Q: At the heart of this site is a glycine in a helix, leaving an opening where a side chain would usually stand. It belongs to our target, an anti-sigma factor antagonist from Thermotogota, and the binder is a 70-residue miniprotein.

Target sequence: MLKVNEENGWSIVHMQDELDMSNSNQFKEEVIRVLIENGKTHVALDFSSLEYIDSSGLGTVVSLHKRCKMNGGKLVIFGISQTLLKLFKLTSLDKALNLYEHKEAVFGSGKQ

Starting binder: FYYNGEEVKDKEEFIELNKELFGLFKHAMSQVKDPKERKKLLEIQVVIFSEAFDISEKDARELLELALKL

How do they meet?

A: All structures and effects here come from computation, not measurement. The binder's third helix lies across that glycine, target Gly59, while its second helix reaches target Val62, Thr91, Ser92, Lys95 and Ala96. The starting binder is the first running best.

Q: I'm deciding whether to order the H27S, Q45F, I48S variant. Is it predicted to bind better or worse than the running best?

A: Far worse, with no reliable placement on the target. Binder Ile48 normally nestles among target Ser55, Leu58, Gly59, Thr91 and Leu93, and a small, polar serine probably leaves that patch unfilled. Binder Gln45, against target Thr91, and His27, at the rim, change too, so the blame is shared.

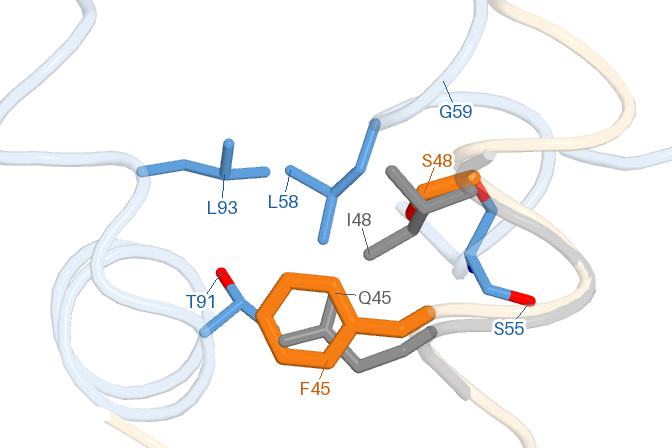
I48S and Q45F laid onto the earlier pose near target Leu58, Gly59 and Thr91, with old side chains gray, new ones orange and target residues blue. Each close-up shows one of several predicted models, with close polar atoms joined by dashes; the text counts only contacts that most of the models share.

Q: Is binding predicted to improve with Q45K, E51N and A52I?

A: No, it is far worse, and the pose is uncertain. Binder Glu51 lies over target Ser56 and Gly59, and Ala52 against target Val62. A branched isoleucine may not fit where alanine does, though the lysine at 45 or asparagine at 51 could also be responsible.

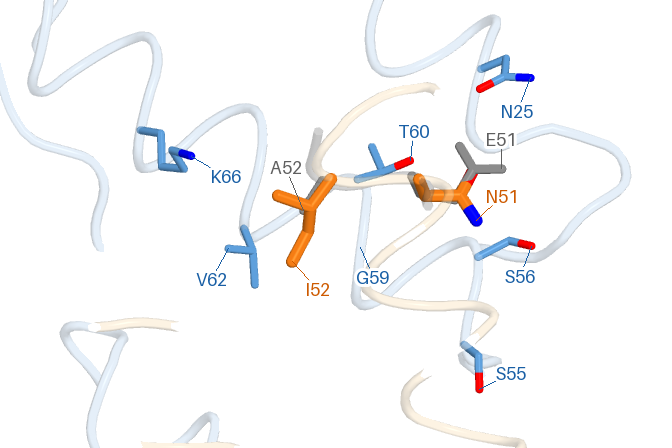
E51N and A52I beside target Ser56, Gly59 and Val62.

Q: If L41I, V47A and I48F go in, is the modelled complex more or less stable?

A: Much less stable, with no dependable arrangement. These mutations reshape the third helix's hydrophobic face, where Leu41 meets target Leu90 and Val47 meets target Ser55 and Ser56. Phenylalanine keeps position 48 nonpolar, but its rigid ring may be too bulky.

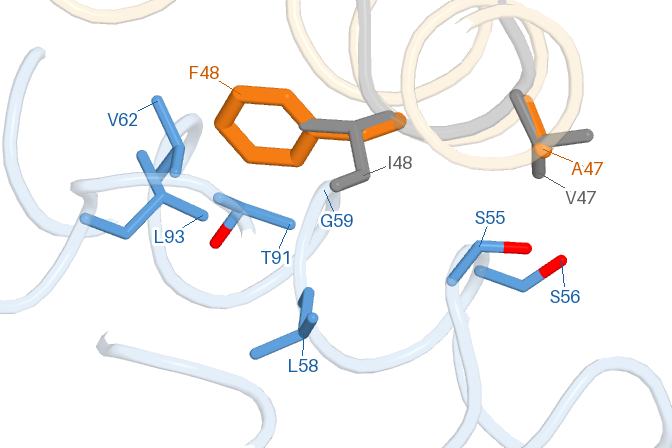
I48F and V47A laid onto the earlier pose near target Ser55, Ser56 and Leu58.

Q: Should I expect the Q45S, F49H variant to bind better or worse?

A: Worse, in the prediction. Serine at 45 no longer holds glutamine's contact with target Thr91, although binder Leu41 picks up that threonine. Neither residue at 49 engages the target consistently, so any effect there may come through the binder's own packing.

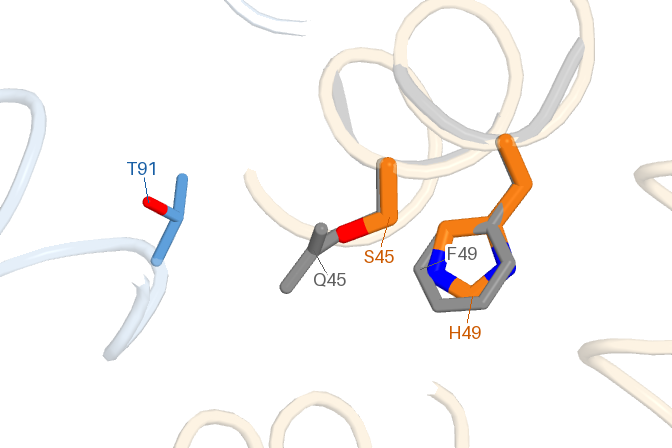
Q45S and F49H with target Thr91.

Q: Does the binder bind better in the model with I48F, A52I and F53A?

A: No, far worse, and it finds no convincing position. Two side chains facing the target's Gly59 helix grow, while binder Phe53 loses the ring that rests on target Lys66. Crowding and lost packing are both plausible.

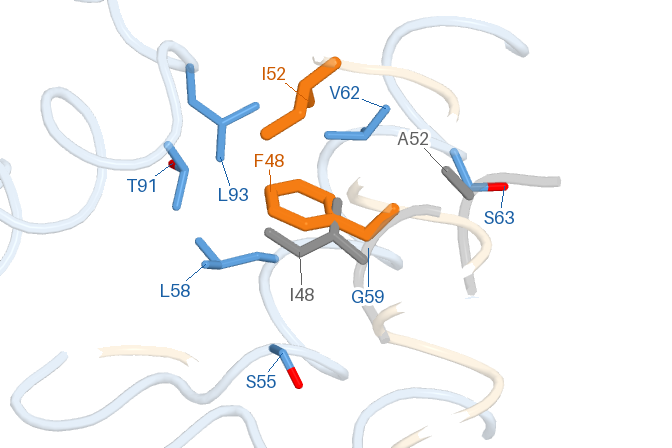
I48F and A52I near target Leu58, Gly59 and Val62.

Q: Would Y3G, I48Y and A52L make the predicted complex more or less stable?

A: Far less stable, again without a trustworthy pose. Binder Tyr3, in a loop, only grazes target Lys66. The likelier trouble is the added bulk at 48 and 52, which could hold the helices apart.

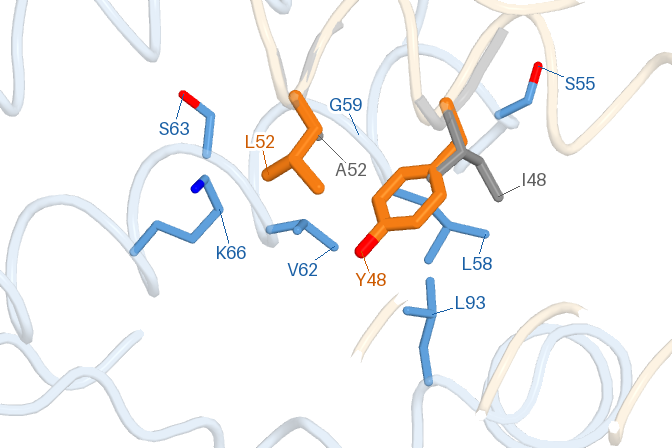
I48Y and A52L laid onto the earlier pose near target Leu58, Gly59 and Val62.

Q: I'm considering Q31K, Q45A, E51H. Better or worse than the running best?

A: Predicted binding drops. His51 hydrogen-bonds to target Ser56 and makes a backbone hydrogen bond with target Lys28, which also gains a salt bridge to binder Asp54. Lys31 just brushes target Lys89 and Ser92. But Ala45 lets go of target Thr91, and binder Leu41 leaves target Leu90, losses that may outweigh the new bonds.

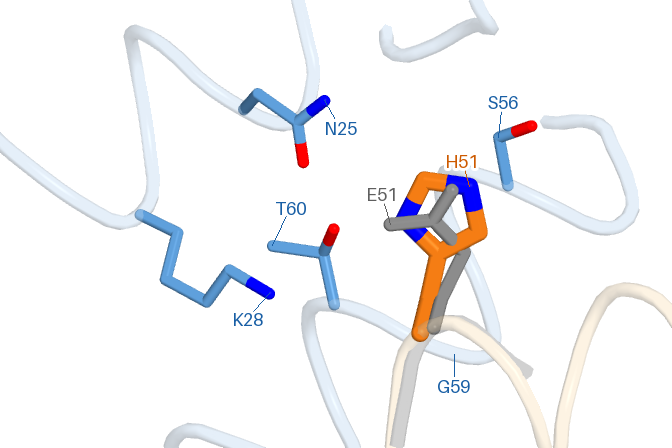
E51H among target Lys28, Ser56 and Gly59.

Q: Do A28T and I48E improve predicted binding?

A: No, it is far worse, with the pose left unresolved. Glutamate brings a charge toward target Leu58 and Leu93, where shedding its water is probably costly. Threonine also enlarges binder Ala28, which sits against target Thr91.

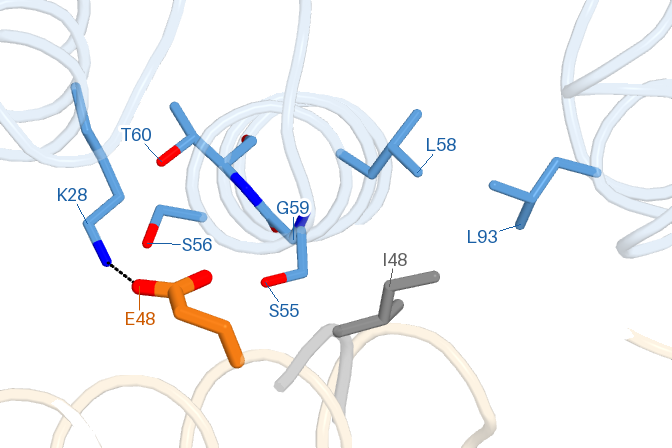
I48E near target Leu58, Gly59 and Leu93.

Q: With I48V and E51H, is the modelled complex more or less stable?

A: More stable, and this becomes the running best. Val48 keeps target Ser55, Leu58 and Gly59 but gives up Thr91 and Leu93. His51 again bonds to target Ser56 and Lys28, and the Asp54 salt bridge returns, this time with binder Gln45 retained. That polar network may supply the gain, or the smaller valine may seat the helix better; neither mutation appears alone.

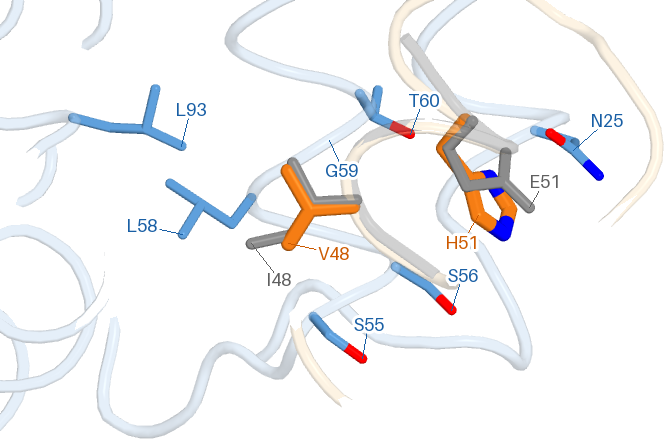
E51H and I48V against target Ser56, Leu58 and Gly59.

Q: Would a V47I, H51P variant be predicted to bind better or worse?

A: Far worse. Pro51 still touches target Gly59 but loses histidine's hydrogen bonds to target Ser56 and Lys28, and proline tends to distort helices. Ile47 keeps target Ser55 but not Ser56, so both mutations withdraw from the same serine.

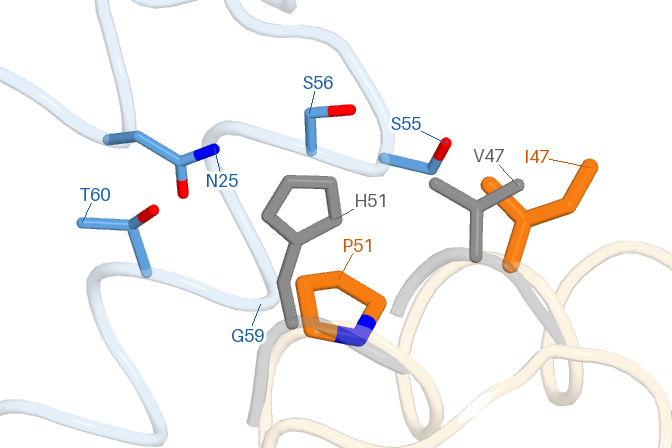
H51P and V47I near target Ser55, Ser56 and Gly59.

Q: Is computed binding better with L24E and F53E?

A: No, far worse. Glu53 replaces ring packing on target Lys66 with a salt bridge, and other polar bonds appear, including one from binder Glu20 to target Lys69. Yet Glu24 loses leucine's contact with target Lys95, binder Gln45 leaves target Thr91, and binder Val47 leaves target Ser56. Exposed charge pairs apparently fail to repay the lost packing.

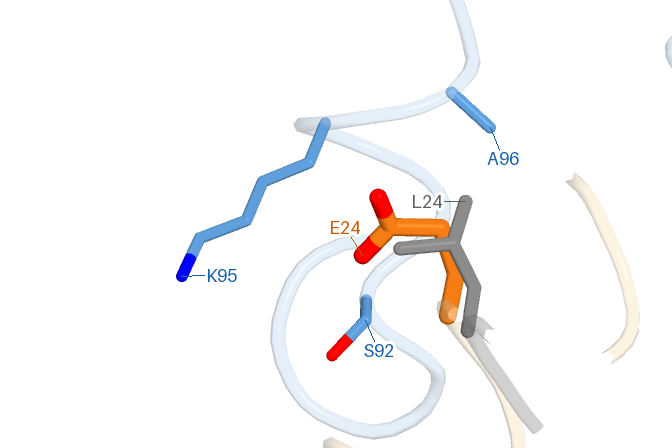
L24E beside target Ser92, Lys95 and Ala96.

Q: If H27Y, F49Y and L63V go in, is the predicted complex more or less stable?

A: More stable, and all three carry forward. Where histidine only skims target Ser92 and Lys95, Tyr27 rests on Lys95, and an aromatic ring suits lysine's hydrocarbon stem. That is the clearest change, though Tyr49 also grazes target Leu93, and position 63, in the binder's fourth helix, might act indirectly.

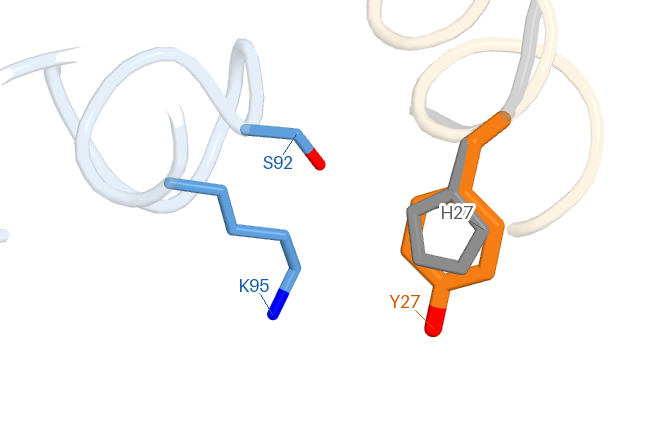
H27Y next to target Ser92 and Lys95.

Q: I'm weighing N18Y, L24H, V47S. Is it expected to bind better or worse?

A: Worse. Tyr18, in a binder loop, settles onto target Lys66, which gains a backbone hydrogen bond with binder Ala52 but loses binder Leu21. His24 keeps target Lys95 and Ala96, and Ser47 trades valine's packing for a hydrogen bond to target Ser55. Making two hydrophobic contacts polar may be the cost.

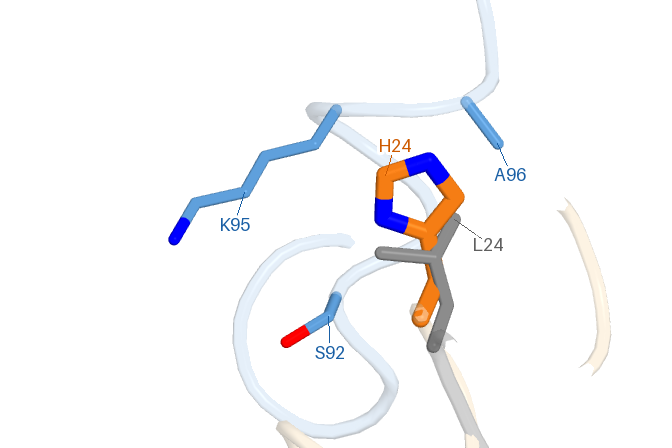
L24H near target Ser92, Lys95 and Ala96.

Q: Do F1M, L17D and N18F give better predicted binding?

A: Yes, better, so they join the running best. Phe18 lies against target Lys66, which asparagine hardly reaches, and binder Ala52 gains its backbone hydrogen bond to that lysine. Positions 1 and 17 have no lasting target contact before or after. The ring is the likely contributor, and unlike Tyr18 it arrives with binder Leu24 and Val47 intact.

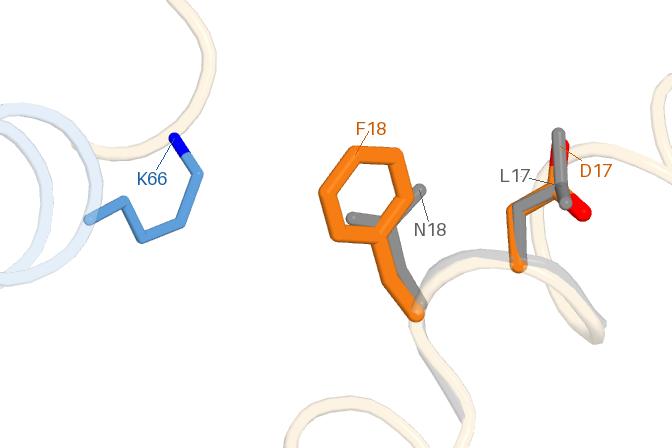
N18F and L17D with target Lys66.

Q: Would L21D and L24A leave the modelled complex more or less stable?

A: Less stable. Asp21 forms a salt bridge with target Lys66 but abandons leucine's packing on it and on target Val62, and binder Ala52 loses its hydrogen bond. Ala24 reaches target Ser92 but no longer Lys95 or Ala96. Again, a charge pair seems poor compensation for nonpolar contact.

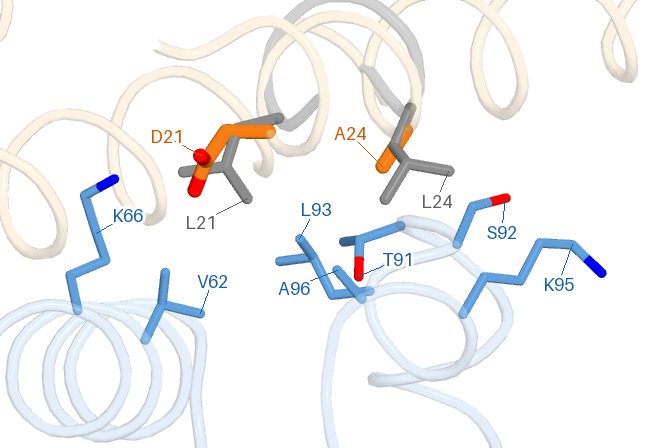
L24A and L21D near target Val62, Lys66, Ser92, Lys95 and Ala96.

Q: If I order E20Q, V48N, should I expect better or worse binding?

A: Far worse; the prediction cannot place it reliably. Asparagine is close to valine in size but puts a polar amide against target Leu58, probably a poor match. Binder Glu20, lightly touching target Lys69, Lys95 and Ala96, also loses its charge.

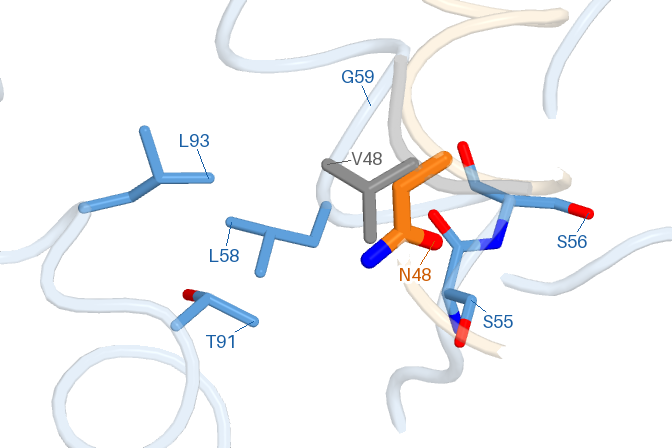
V48N laid onto the earlier pose near target Ser55, Leu58 and Gly59.

Q: Does the binder bind better in the prediction with E20K and L24N?

A: No, far worse, with no credible pose. Lys20 puts a positive charge near target Lys69 and Lys95, inviting repulsion. Asn24 removes the leucine that covers target Ser92, Lys95 and Ala96. Either could account for it.

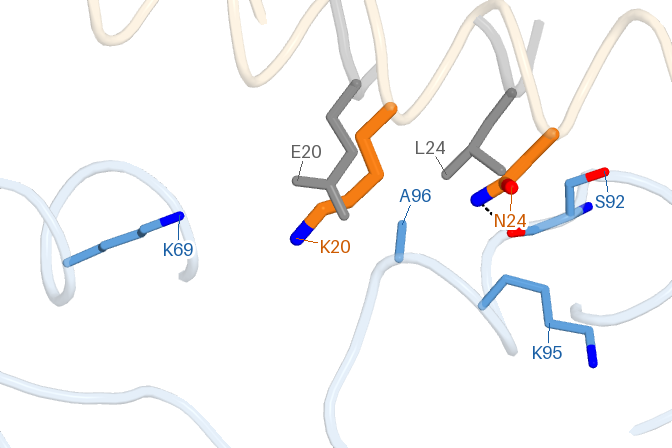
L24N and E20K near target Lys69, Ser92, Lys95 and Ala96.

Q: Which design is best overall?

A: The one carrying F1M, L17D, N18F, H27Y, I48V, F49Y, E51H and L63V. Its predicted binding is far better than the starting binder's, and its interface is modelled with confidence.

Its sequence is: MYYNGEEVKDKEEFIEDFKELFGLFKYAMSQVKDPKERKKLLEIQVVVYSHAFDISEKDAREVLELALKL

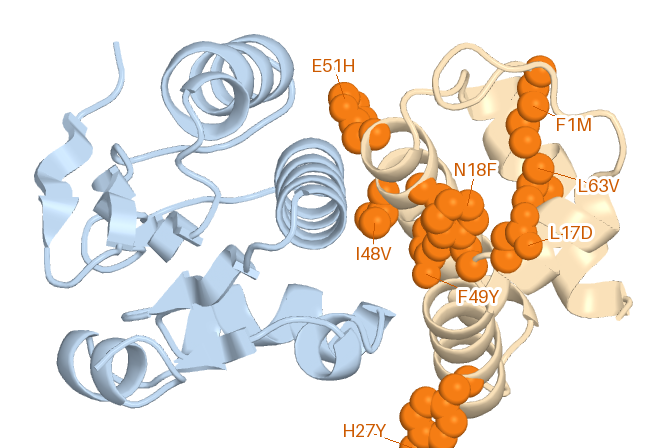
The whole final complex, with the target pale blue, the binder pale orange and side chains that differ from the start as orange spheres.

Q: What does this target want from a binder?

A: Mutations always come in groups here, so each preference is an inference. The predictions favor a compact nonpolar face along the target's Gly59 helix: valine at binder 47, valine or isoleucine at 48, and alanine at 52. Beside it, they favor His51 bonding to target Ser56 and Lys28, Asp54 pairing with that lysine, and Leu41, Gln45 and Ala28 covering target Leu90 and Thr91.

They also favor binder Leu21 and Leu24, with aromatic rings along the target's lysines: Phe18 and Phe53 on Lys66, and Tyr27 on Lys95. They disfavor polar or aromatic residues at 48, bulk at 52, proline at 51, shortening Gln45, removing the negative charge at 20, and giving up hydrophobic packing for a salt bridge.